Biochemist: The target is a transposase family protein from Pseudomonas, with this sequence: MHPIDLAAFWPGYEVVACRQSSHDTLLIELEPQAGSVPICGRCGQPSPLIHERRIRQVRDRDLLDQRVQLQLPVRRVDCLRCGRVTERIDWLAPASRLTQRLRVWLEGLLQLLPI

The starting design is a 94-residue minibinder: SKHVREFKRIVYRIRYIKTHKPPKPKGSYDYDDDPDHFSEEQEYIDKRMMKKALREFRRSYRKLMRATKSSRMRRLIRRIYRQFMYVALSILNQ

What is the site like?

Structural biologist: It combines a leucine-rich helix with strands and loops bearing many arginines. None of these binders has been made or tested, so structures and binding effects alike are predictions.

Biochemist: In the first trial, might the binder substitutions K18L and D46F be expected to make binding poorer?

Structural biologist: No; binding is predicted to be far better, and this variant becomes the template, the best design so far. In binder helix 1, K18 only grazes the target, whereas L18 packs against target L98 and forms a backbone hydrogen bond with target R97. In helix 2, D46 has no stable partner, but F46 lies against that same arginine, which also gains a salt bridge from binder E43. Leucine suits a nonpolar neighbor and aromatic rings pair well with arginine, so either substitution could contribute.

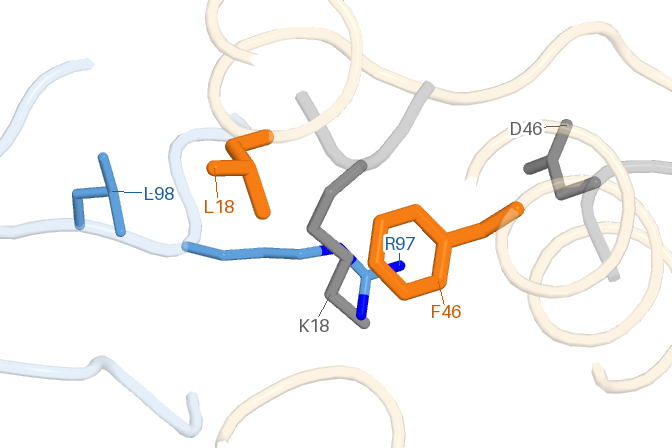
K18L and D46F beside target R97 and L98, with old side chains gray, new ones orange and target residues blue. Throughout, dashed lines are the polar contacts of just the one model drawn; some don't hold up in repeat predictions, and the text doesn't count them.

Biochemist: Is the F46L, M49E variant a weaker or stronger partner?

Structural biologist: Weaker, by prediction. L46 hardly reaches target R97, and binder position 49 makes no lasting contact either way. Losing the ring is the likelier cause.

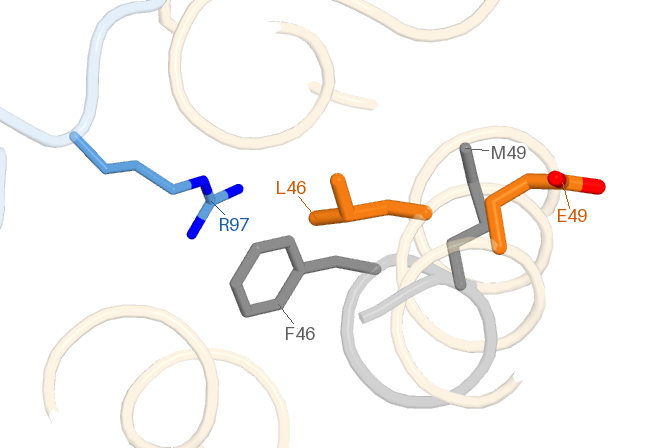
F46L and M49E with target R97.

Biochemist: With K21F, F38I and V87W, would the binder hold on more firmly?

Structural biologist: No, far less firmly in the model. In the binder's loop, F21 gains packing against target A95, but I38 gives up the phenylalanine's hold on target A95 and R97. In helix 3, W87 keeps target L102 and L106 and adds target R59, R61 and D62. The tryptophan may be too bulky, though the loop change could matter as much.

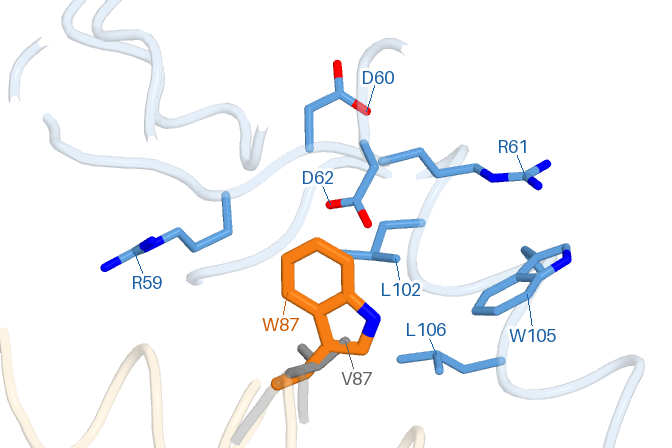
V87W among target R59, R61, D62, L102 and L106.

Biochemist: Might the D32E, D34L variant bind more poorly?

Structural biologist: No; similar binding is expected. L34 loses the aspartate's salt bridges to target R54 and R76, but also its unfavorable charge near target E52, while E32 picks up target R76. These effects may cancel.

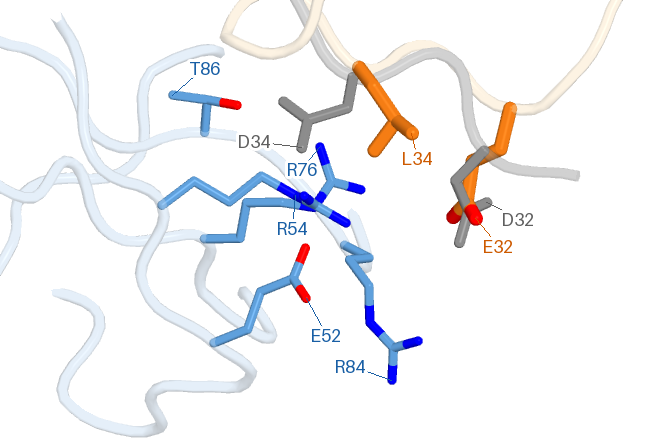
D32E and D34L near target E52, R54 and R76.

Biochemist: Do H20I, H37D and F84L make a weaker or stronger partner?

Structural biologist: A weaker one, as computed. D37 loses the histidine's hydrogen bond and packing with target R54, and forms no salt bridge despite its charge. L84 draws back from target L106, while binder position 20 stays marginal. The trial cannot separate these effects.

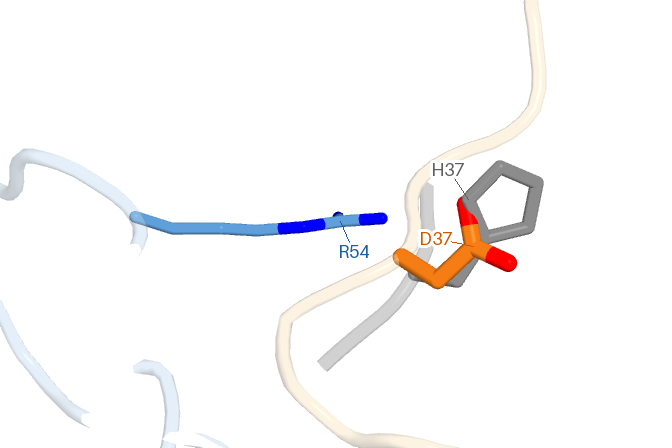
H37D near target R54, with the old binder laid onto the new pose.

Biochemist: Would L18W, E43Q and I91D give a firmer hold?

Structural biologist: No, a looser one is predicted. W18 keeps the leucine's contacts and also reaches target L106. Q43 loses the salt bridge to target R97; D91 forms one there but stops packing against target R59. The new contacts apparently fail to repay the losses.

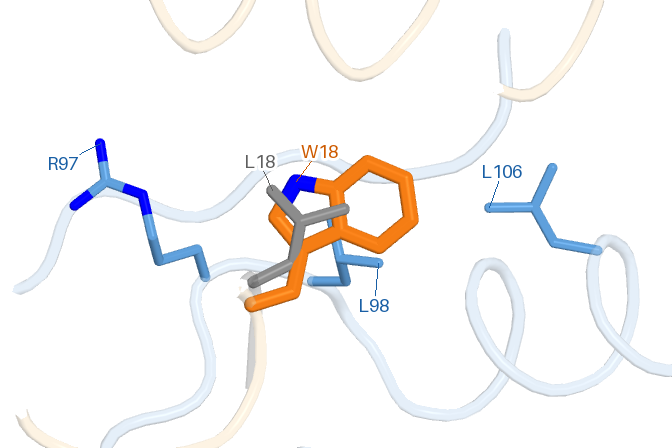
L18W with target R97, L98 and L106.

Biochemist: Should we expect poorer binding from R15I, D36G and I91V?

Structural biologist: No; better binding is expected, and this becomes the template. I15 sacrifices a salt bridge to target E107 but packs against target R103, where the binder's arginine puts like charges together. G36 trades a salt bridge to target R56 for a backbone hydrogen bond with target P94, perhaps through glycine's flexibility. Nearby, binder D32 and D33 gain salt bridges to target R54 and R76, respectively. V91 keeps the isoleucine's partners. No substitution can take sole credit.

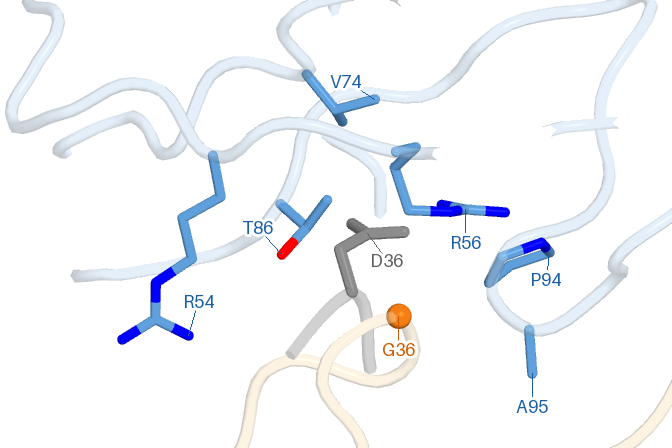
D36G near target R54, R56 and P94.

Biochemist: Is the V11I, V91L variant weaker or stronger?

Structural biologist: Neither, by prediction, so the template stays. I11 still rests on target L110, and L91 on target R59 and R97. Both positions seem to accept a slightly larger aliphatic group.

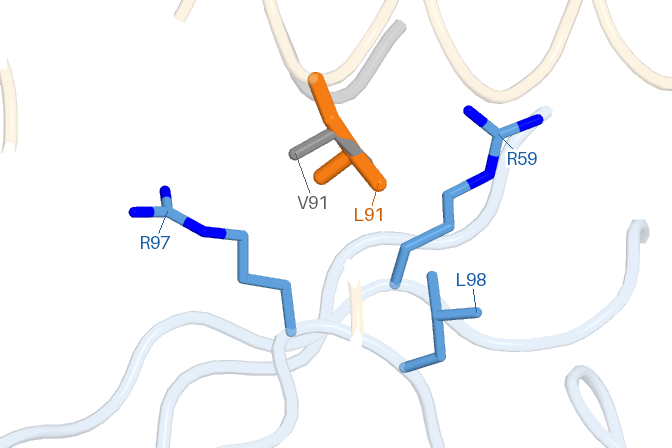
V91L beside target R59, R97 and L98.

Biochemist: Would P22R and F46I tighten the binder's grip?

Structural biologist: No, the modelled grip is weaker. R22 finds no steady partner, and I46 only brushes target R97. As with leucine, being nonpolar seems insufficient to replace the flat ring.

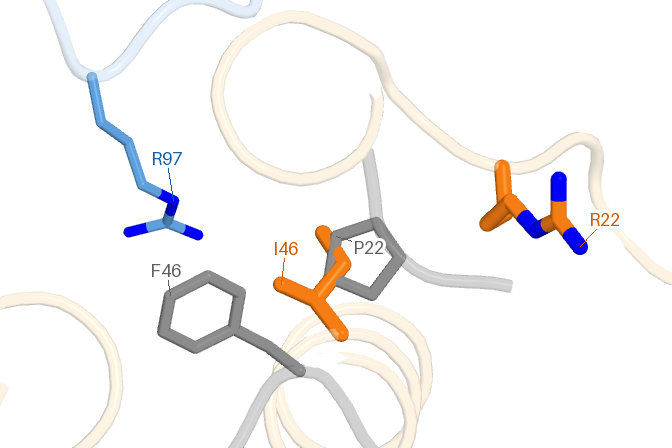
F46I and P22R with target R97.

Biochemist: Might L18Y, G36F and V91N impair binding?

Structural biologist: Yes, far poorer binding is expected. Y18 retains the leucine's contacts. F36 spreads across target R56, V74 and their neighbors but loses the backbone hydrogen bond to target P94. Polar N91 gives up packing against target R59 and R97. Those losses plausibly outweigh the added surface.

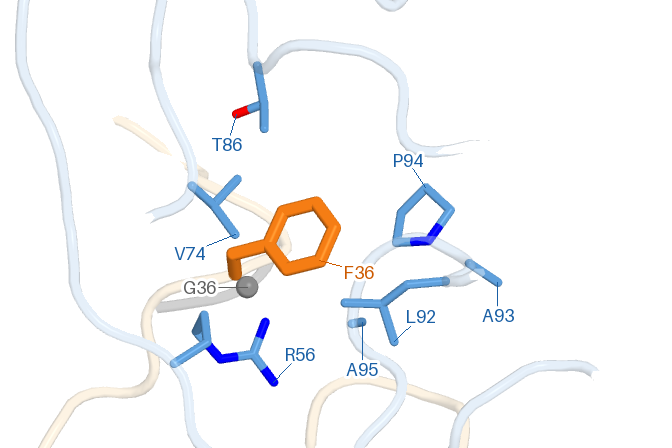
G36F among target R56, V74, T86, L92 and P94.

Biochemist: Is the partnership weaker or stronger with I80V and Y86R?

Structural biologist: The predictions suggest neither. V80 still touches target L109 and L113. R86 turns a hydrogen bond with target D62 into a salt bridge, but sits near target R59 and R67, whose repulsion may offset the gain.

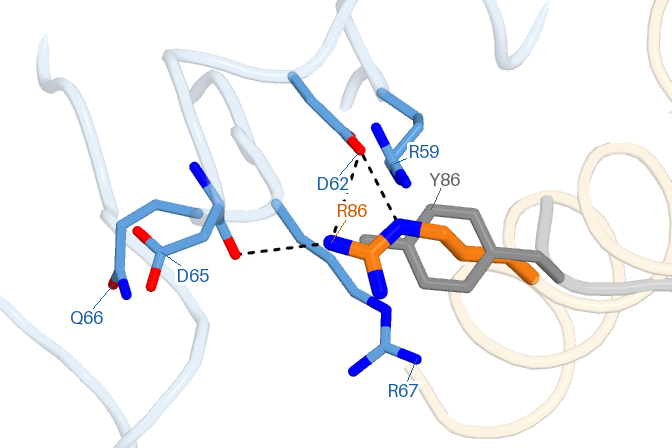
Y86R near target R59, D62, D65 and R67.

Biochemist: With T19D, F46N and I80M, would the binder attach more firmly?

Structural biologist: No, less firmly, as modelled. D19 gains a salt bridge to target R103, and M80 keeps the isoleucine's partners. N46 hydrogen-bonds to target R97 instead of packing against it, which again points to the missing ring.

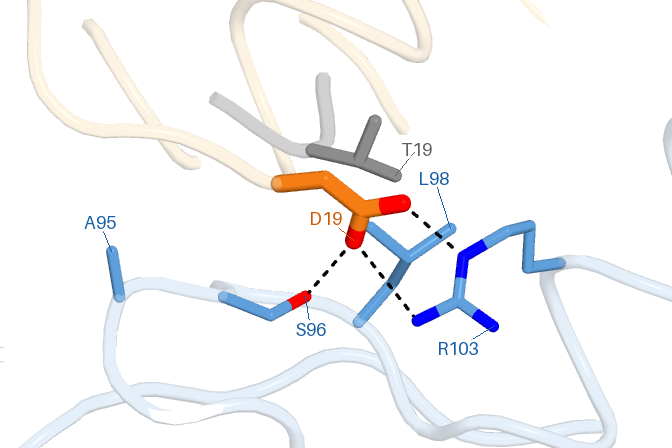
T19D beside target S96 and R103.

Biochemist: Might the E43W, F84Q variant bind less well?

Structural biologist: No; predicted binding is similar. W43 replaces a salt bridge to target R97 with packing, possibly an even trade. Q84 still rests against target L106, so that contact needs no ring.

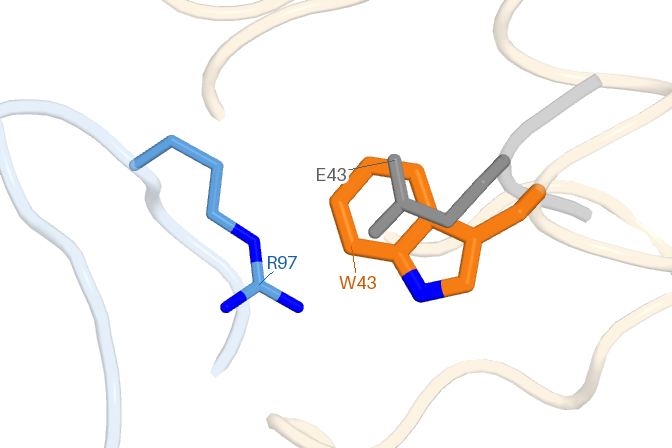
E43W beside target R97.

Biochemist: Is the P35Y, E43W, S90I variant a weaker or stronger partner?

Structural biologist: Weaker, the predictions say. Y35 stays on target P94, but the binder's nearby aspartates reshuffle their salt bridges. I90 replaces the serine's hydrogen bond to target R59 with packing. Since E43W is tolerated in the previous trial, suspicion falls on the other two.

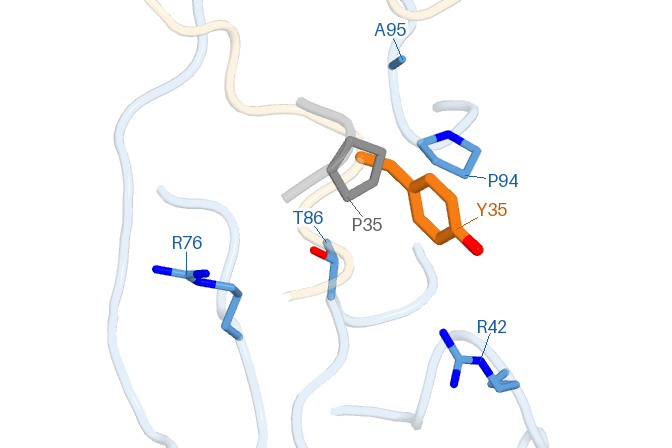
P35Y near target R76, T86 and P94.

Biochemist: Would the F84L, V87L variant hold the target more firmly?

Structural biologist: No, about as firmly as the template, by computation. L84 keeps target L106, and L87 adds target R59 and L98 to the valine's contacts without evident benefit. Modest growth at binder position 87 seems acceptable.

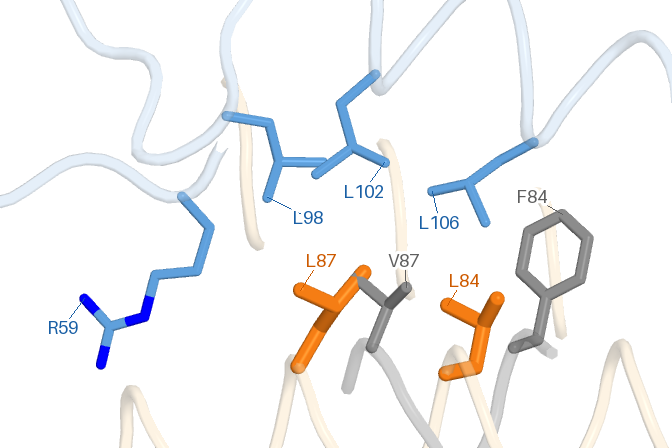
V87L and F84L with target R59, L98, L102 and L106.

Biochemist: Could K21R and F84N be expected to reduce binding?

Structural biologist: No; little change is expected. Binder position 21 skims target A95 either way. N84 largely lets go of target L106, suggesting that this contact contributes little.

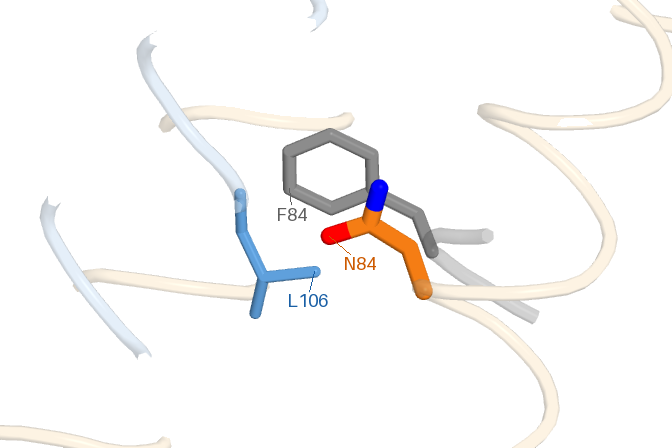
F84N near target L106.

Biochemist: Do V4M and F38Y weaken or strengthen the pairing?

Structural biologist: Neither, in the model. M4 reaches target L113 and P114 more fully than valine, to no clear advantage. Y38 hydrogen-bonds to the backbone of target A95 and stays against target R97, probably preserving the ring's role.

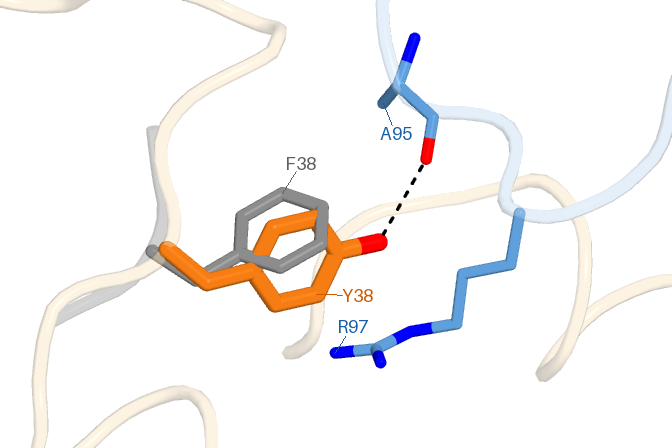
F38Y beside target A95 and R97.

Biochemist: With L18E, D34P and V87A, would the hold be firmer?

Structural biologist: No, it is predicted to be far looser. E18 keeps the backbone hydrogen bond but sets a charge against nonpolar target L98. P34 loses the salt bridge to target R54 and the hydrogen bond to target T86, and A87 no longer reaches target L102 and L106. Each could plausibly hurt.

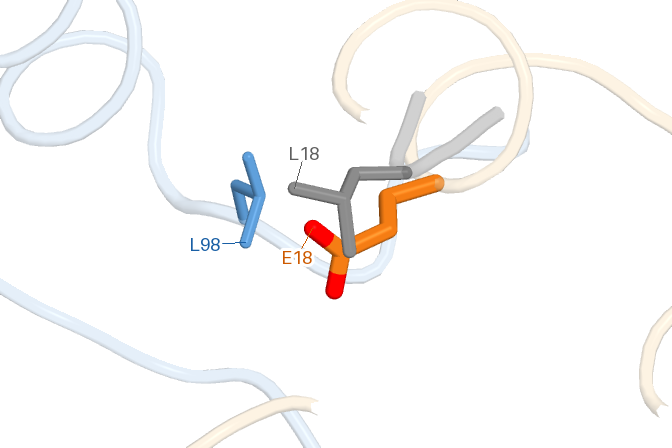
L18E beside target L98.

Biochemist: Which design comes out best overall?

Structural biologist: The template carrying R15I, K18L, D36G, D46F and I91V, predicted to bind far better than the start: SKHVREFKRIVYRIIYILTHKPPKPKGSYDYDDDPGHFSEEQEYIFKRMMKKALREFRRSYRKLMRATKSSRMRRLIRRIYRQFMYVALSVLNQ

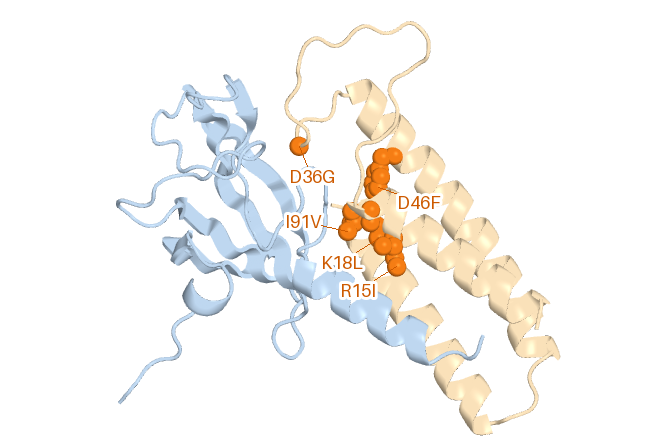
The whole final complex, with the target pale blue, the binder pale orange and side chains that differ from the start as orange spheres.

Biochemist: So what does this target want from a binder?

Structural biologist: Because the substitutions come in groups, each preference is an inference. The predictions favor surrounding target R97 and L98 with a leucine at binder position 18, aromatic rings at 38 and 46, and an aliphatic side chain at 91. Along the target's helix, they favor nonpolar residues at binder positions 11, 15 and 80, with valine or leucine at 87. In the binder's loop, they favor glycine at 36 and nearby acidic residues facing target R54 and R76. Binder positions 43, 84 and 86 appear more forgiving.

The predictions disfavor variants that remove the binder's ring at 38 or 46, put a charge or large ring at 18, make 91 polar, enlarge 36, or place a very small or very large residue at 87. Extra contacts alone do not reliably improve predicted binding.